Student: What are the two sequences?

Tutor: The target is an Activator of Hsp90 ATPase homologue 1/2-like C-terminal domain-containing protein from Bacteroidota: MIHRIVEKSIMIHVKPEIVWQVFTNARLTRQMGGEYVTDWKTGSAFGWKGLDGRMYTNGKILDLVPGKMIRHDLLNDCNSKEQTAVITYHFHEKQGSTLLQAREEIMYAVTEKQYREVSQGWNAALEAVKQIAEANNIP

The starting binder is a nanobody, numbered sequentially along its chain: QVQLVESGGGLVRTGGSLRLSCAASGSASTIQITKWYRQAPGLQREWIATIRRNGATEYASSVEGRFTGSRENEETVYLYLNNLEPEDTAVYYCEVITEHLGLQYWGQGTQVTVSS

Backbone model:
């Protein structure tokens, strides 16, 4: 059951193909401190591996439209089956730029403080994607 | 955004004990993983402990049985250092990893000095 929703967006001044690579090209993703471990197919396992080689988050790809949308869940930890969130990214082309939208559906009760902190966390994460994408505009 | 402050370091005799804390502010509720590292002068930084949001812990073999990590709440994690030896002398750092794209944050470190 969805308890709260956080939805944030950021304008990134490169094409969606480059922004997509921040998620899917480990050379770029590692600039955030890790990489995704997944085959990028609906139904597949989805995890975050840190630079130390350890798995920190996991989930499943729920839906995927290559270059346009990623929807995945998050679990409590690598061994947990309890879903804590569903995250959706949309990559909208805007005249050579990308409007990147992130939506988190929070599956547990949160205080107003916790809700604000999740929202602030998304602002920081989207800014990191923007910085990497704009600095690495290389096909 | 998360800021981390380590504290609880100091000078202690061989066999002594200390409690380190890692205090987070900002978006602390987004933290999934807290890790402890240490770095002695001239050496590489060494991972020593991991404390997950659910309280699960993992330790490097060099400290297992002597060090214990625990999560007090969303903002604070402790590392209990027992049976300290001179080889444990180092700056101890905490790192956190958040649920949003695996973003990482580091503290400034706290000095632990173990005298013979």
């Amino acid at each position: 059951m969805i308890h709260r929703i956080v939805e944030k967006s950021i304008m990134i001044h490169v094409k969606p193909e480059i922004v997509w690579q921040v998620f899917t090209n480990a050379r770029l993703t590692r600039q955030m401190g890790g990489e995704y471990v997944t085959d990028w197919k609906t139904g597949s396992a989805f995890g975050w591996k840190g630079l130390d080689g350890r798995m920190y988050t996991n989930g499943k790809i729920l839906d995927l439209v290559p270059g346009k949308m990623i929807r995945h869940d998050l679990l409590n930890d690598c061994n947990s089956k309890e879903q804590t969130a569903v995250i959706t990214y949309h990559f909208h082309e805007k005249q050579g730029s990308t409007l990147l939208q992130a939506r988190e559906e929070i599956m547990y009760a949160v205080t107003e403080k916790q809700y604000r902190e999740v929202s602030q966390g998304w602002n920081a994460a989207l800014e990191a994607v923007k910085q990497i994408a704009e600095a690495n505009n290389i096909p | 955004q998360v800021q981390l402050v380590e504290s609880g370091g100091g000078l202690v005799r061989t066999g002594g004990s200390l409690r380190l804390s890692c205090a987070a502010s900002g978006s602390a509720s987004t933290i999934q993983i807290t890790k402890w590292y240490r770095q002695a002068p001239g050496l590489q930084r060494e991972w020593i402990a991991t404390i997950r949001r659910n309280g699960a812990t993992e330790y490097a073999s060099s400290v297992e049985g002597r060090f214990t990590g625990s999560r007090e709440n969303e903002e604070t994690v402790y590392l209990y250092l027992n049976n300290l030896e001179p080889e444990d002398t180092a700056v101890y750092y905490c790192e956190v990893i958040t649920e949003h794209l695996g973003l990482q944050y580091w503290g400034q470190g706290t000095q632990v000095t173990v005298s013979s």

Student: Where does it sit?

Tutor: The binder's CDR1 lies along the target helix bearing Q114, E117 and V118. CDR3 reaches hydrophobic target residues, including F23, M32 and W122, while CDR2 and nearby framework meet a target loop carrying D52, R54 and Y56. All structures and binding effects here are predictions and may be mistaken.

Student: What does I33->A do in the binder's CDR1?

Tutor: Predicted binding is stronger, and this mutant becomes the parent, the design that later changes build on. Alanine still touches target Y56, as isoleucine does, and binder R52 now rests against that ring too. The smaller side chain may make room for it.

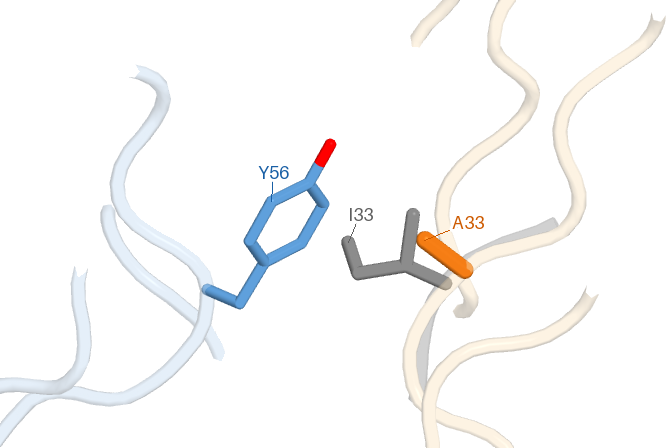
I33->A beside target Y56, with the old side chain gray, the new one orange and target residues blue. Here and below, any dashes link polar atoms that lie close in one sampled model; the description keeps to bonds found in a majority of the models.

Student: And A28->S, in the same loop?

Tutor: It is predicted to destabilize the complex, so alanine stays. Both residues hydrogen-bond to target E117 through their backbone. The added hydroxyl finds no partner, but the contacts don't explain the loss.

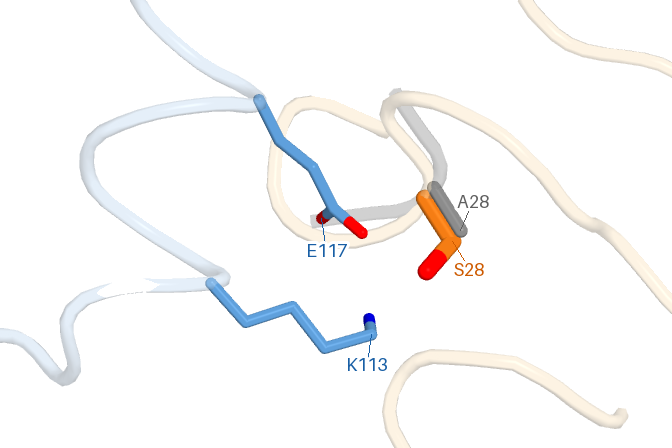
A28->S with target K113 and E117.

Student: What about Q32->E, also in CDR1?

Tutor: This change is predicted to boost binding and is kept. Glutamate retains glutamine's contact with target T57, though it puts a negative charge near target D77. Elsewhere, binder S27 gains a hydrogen bond to the backbone of target G121, while binder N54 loses one to D77. With such mixed shifts, the cause is unclear.

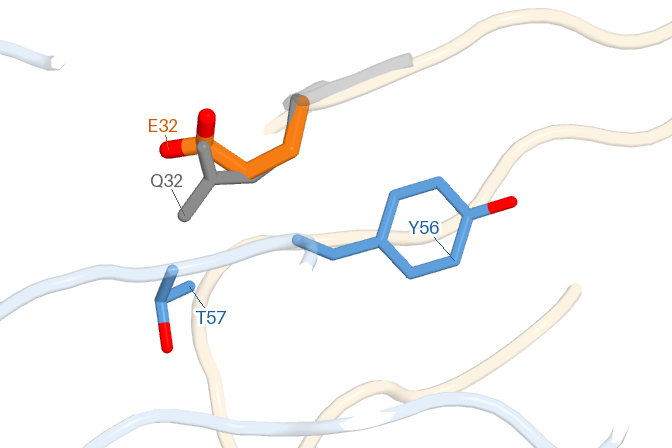
Q32->E with target Y56 and T57.

Student: Suppose S27->Y and A28->H come together.

Tutor: Predicted binding is much weaker, and the parent stands. Y27 spreads over target E117, Q120, G121 and A124, but lacks serine's hydrogen bonds to the backbone of E117 and G121. H28 touches E117, yet binder positions 28 and 29 both lose their backbone hydrogen bonds to it. The rings may push CDR1 off its seat, though this mutant can't apportion the blame.

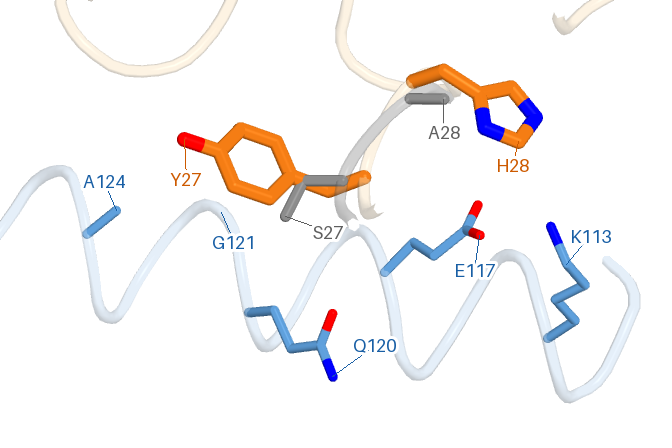
S27->Y and A28->H with target K113, E117, Q120, G121 and A124.

Student: How does E58->A fare in CDR2?

Tutor: It is predicted to diminish binding and is dropped. Glutamate lies against target R54 and forms a salt bridge with it, whereas alanine only grazes it. Losing that charge pair is the likely cost.

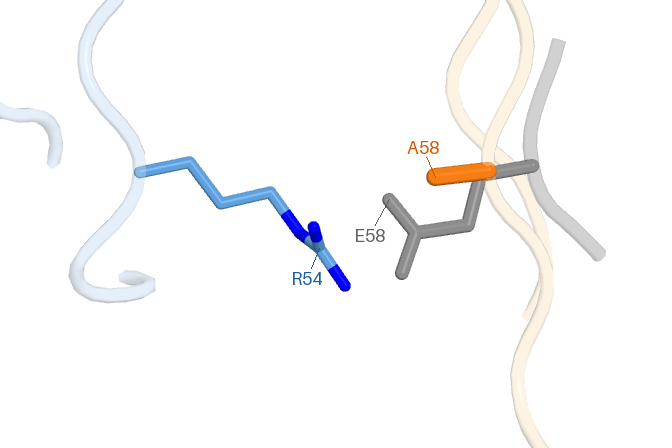
E58->A with target R54.

Student: What happens with S27->A?

Tutor: Predicted binding is essentially unchanged, so the parent keeps serine. Alanine stays against target E117 without the hydrogen bonds to the backbone of E117 and G121. Those bonds seem dispensable: a bond seen in a model need not add net stability.

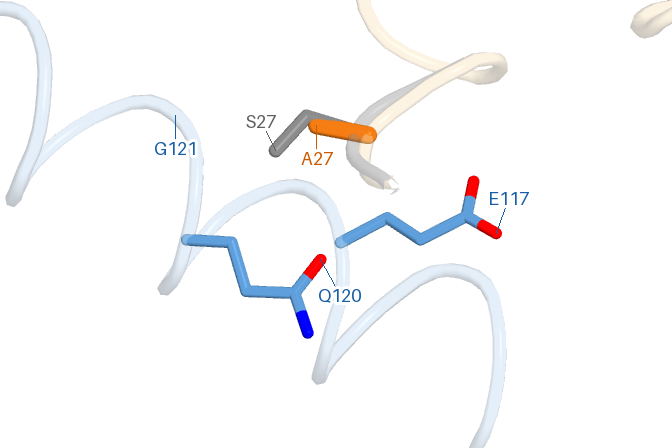
S27->A with target E117, Q120 and G121.

Student: And H100->Y in CDR3?

Tutor: That is predicted to destabilize the complex severely, and histidine remains. Histidine hydrogen-bonds to target E104 and W122 while nestling against V118, G121 and W122. Tyrosine keeps the packing and the E104 bond but loses hydrogen bonding to W122. The smaller ring, with its two nitrogens, probably matches this spot's shape and polar partners better.

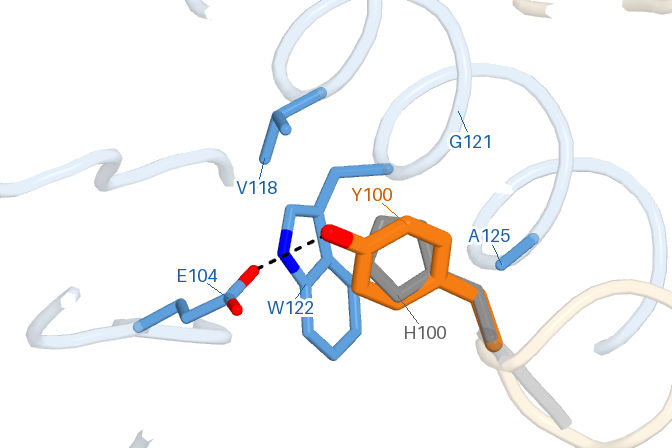
H100->Y with target E104, V118, G121, W122 and A125.

Student: What does R52->G do in CDR2?

Tutor: Predicted binding is weaker, so arginine stays. It hydrogen-bonds to the backbone of target M55 and leans on Y56, while glycine makes no lasting contact. Binder K35 picks up contacts with Y56, but apparently these don't compensate.

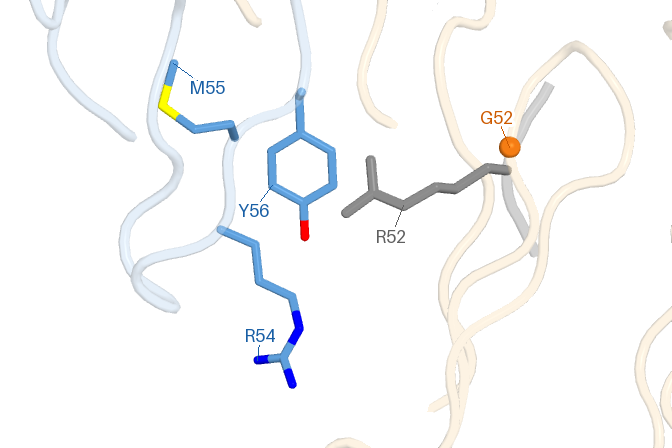
R52->G with target R54, M55 and Y56.

Student: What about G102->A in CDR3?

Tutor: The change is predicted to diminish binding and isn't kept. Glycine just brushes target M32 and W48, and alanine's methyl makes firmer contact with W48. However, binder H100 loses its hydrogen bond to the backbone of target W122, and binder L101 leaves target Y36. Even a methyl may displace its neighbors in this loop.

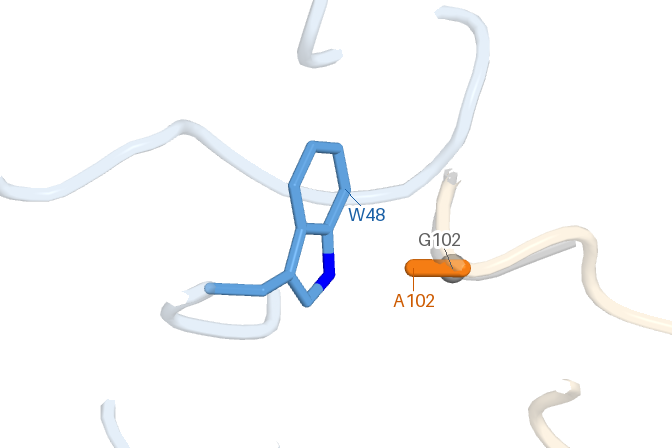
G102->A with target W48.

Student: How about E58->R?

Tutor: It is predicted to destabilize the complex, and glutamate is retained. Arginine still lies against target R54, but the salt bridge gives way to two nearby positive charges, which presumably repel.

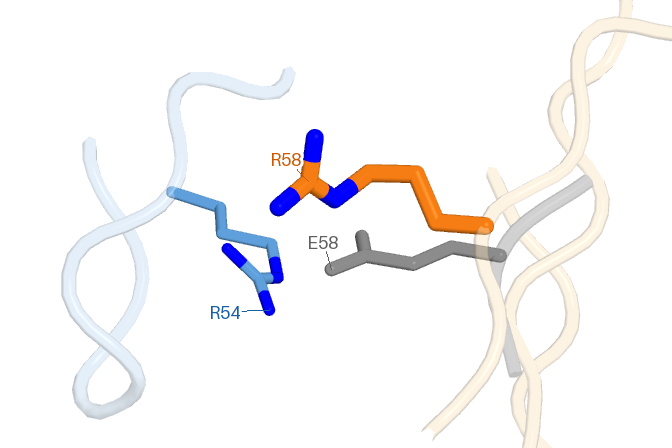
E58->R with target R54.

Student: And A28->Y?

Tutor: Predicted binding is far weaker, so the parent stands. Tyrosine hardly reaches target E117, and alanine's backbone hydrogen bond to it is gone. Binder S27 and S29 also lose hydrogen bonds to the helix. Together with the serine and histidine mutants, this suggests that position 28 needs a very small side chain for CDR1 to sit close.

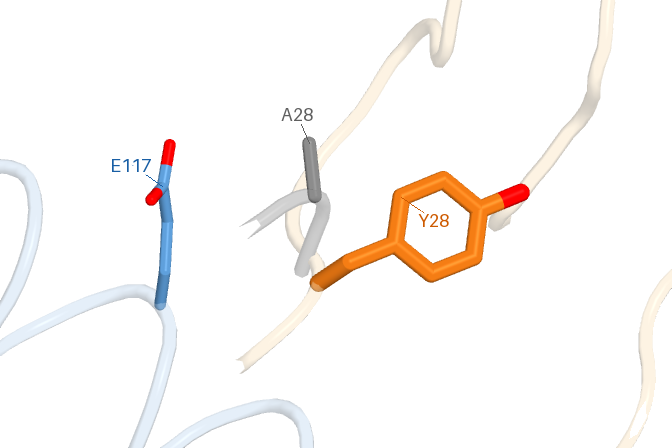
A28->Y with target E117.

Student: What does E58->K give?

Tutor: Weaker predicted binding, and it is set aside. Lysine loses both the packing and the salt bridge with target R54 and places a like charge beside it, probably the same problem arginine has.

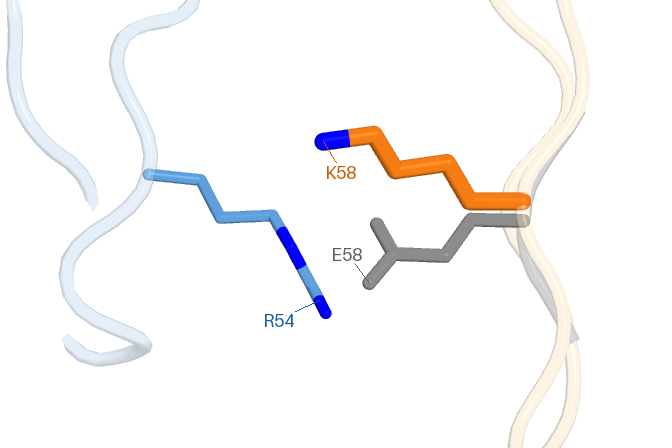
E58->K with target R54.

Student: And E58->Y?

Tutor: This one is predicted to diminish binding sharply, so E58 stays. The ring rests on target R54 but cannot form a salt bridge. All four replacements lose that bridge and fare worse, suggesting that the negative charge matters. The contacts don't show why tyrosine costs the most.

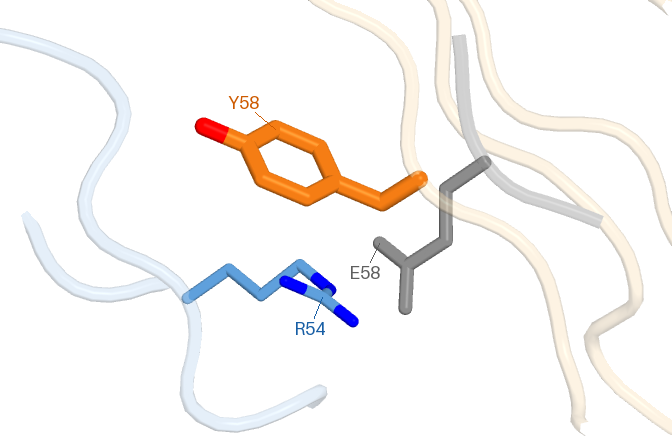
E58->Y with target R54.

Student: What about T57->V in CDR2 together with L101->F in CDR3?

Tutor: The pair is predicted to stabilize the complex, and both changes enter the parent. Binder position 57 has no lasting target contact with either residue. L101 sits among target F23, M32, Y36 and A125. Phenylalanine keeps these, adds W48, Y89 and V129, and forms a backbone hydrogen bond with target G33, although binder H100 loses some contacts. Fuller occupation of a hydrophobic pocket is a plausible reason, but neither change appears alone, so the credit stays with the pair.

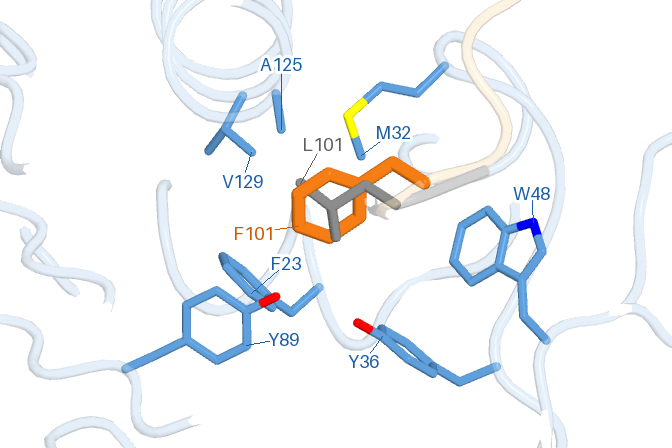
L101->F with target F23, M32, Y36, W48, Y89, A125 and V129.

Student: What happens with F101->E?

Tutor: Predicted binding is much weaker, and phenylalanine stays. The mutant has no reliable modelled placement, so its contacts can't be described. Replacing the ring with a carboxylate would likely forfeit the hydrophobic packing and, in the parent's position, bury a charge.

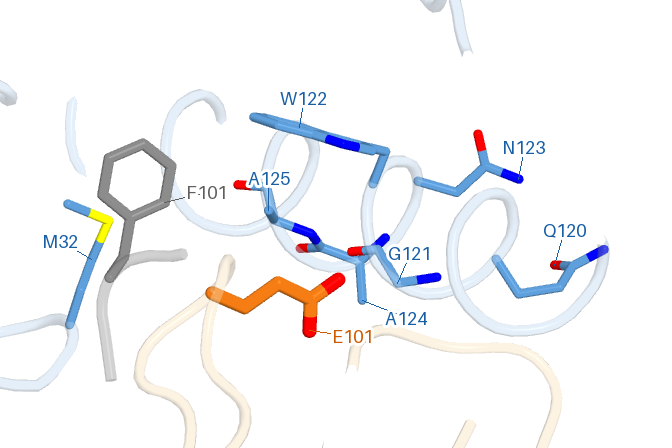
F101->E laid onto the parent's pose, with target M32 and the stretch from Q120 to A125.

Student: And E99->R in CDR3?

Tutor: It is predicted to boost binding and is carried forward. Glutamate has no persistent target contact in the parent. Arginine forms a salt bridge with target E104, hydrogen-bonds to Y108 and lies against L74. Its length and positive charge appear to suit this acidic spot, which E99 approaches with a like charge in the starting design.

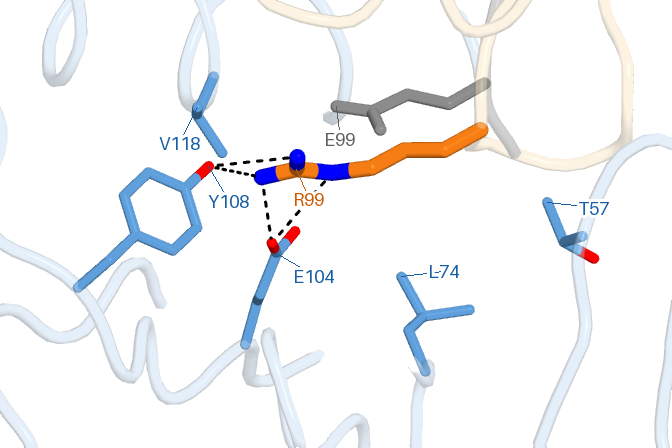
E99->R with target T57, L74, E104, Y108 and V118.

Student: What does the binder's Q104->P do in CDR3?

Tutor: It is predicted to destabilize the complex greatly, so glutamine remains. Glutamine only skims target M32 and G33, and proline only skims Q31. Binder L103 loses contact with target A124, and binder S27 shifts its contacts. Such light contacts don't explain so large a loss, but proline's rigid ring and missing backbone NH may distort the loop.

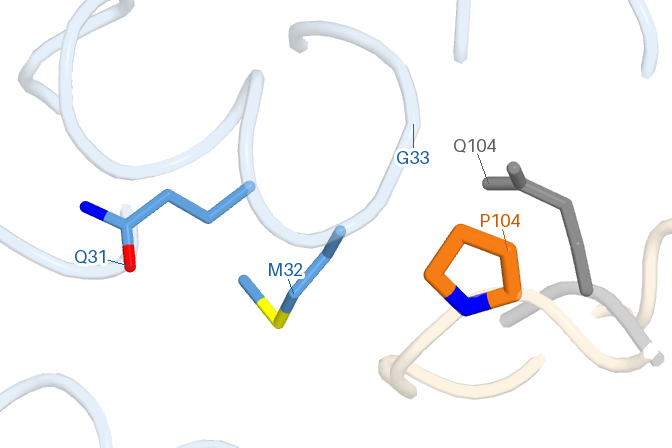
Q104->P with target Q31, M32 and G33.

Student: Which design is best overall?

Tutor: The one carrying Q32->E, I33->A, T57->V, E99->R and L101->F. Its modelled interface is confident, and predicted binding is much stronger than at the start. Its sequence is: QVQLVESGGGLVRTGGSLRLSCAASGSASTIEATKWYRQAPGLQREWIATIRRNGAVEYASSVEGRFTGSRENEETVYLYLNNLEPEDTAVYYCEVITRHFGLQYWGQGTQVTVSS

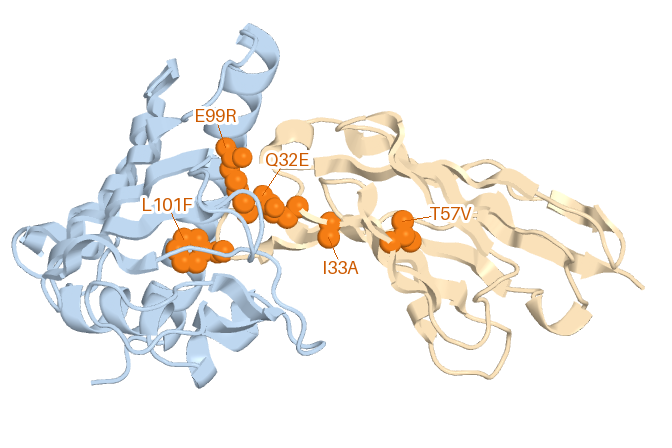
The whole final complex, with the target pale blue, the binder pale orange and side chains that differ from the start as orange spheres.

Student: So what does this target want from a binder?

Tutor: In CDR3, the predictions favor a large hydrophobic side chain at 101 for the pocket lined by target F23, M32, Y36 and Y89. They favor arginine at 99 to pair with target E104, histidine at 100 to hydrogen-bond with E104 and W122, and glycine at 102.

Against the target's R54 and Y56 loop, they favor glutamate at binder position 58, arginine at 52 and alanine at 33. Glutamate at 32 is also favored, for unclear reasons. Along the target helix, alanine at binder position 28 seems to let CDR1 hydrogen-bond to E117 through its backbone, while 27 accepts serine or alanine.

The predictions argue against bulk at 28, tyrosine at 100, a negative charge at 101, proline at 104, and giving up either the R52 side chain or the acid at 58.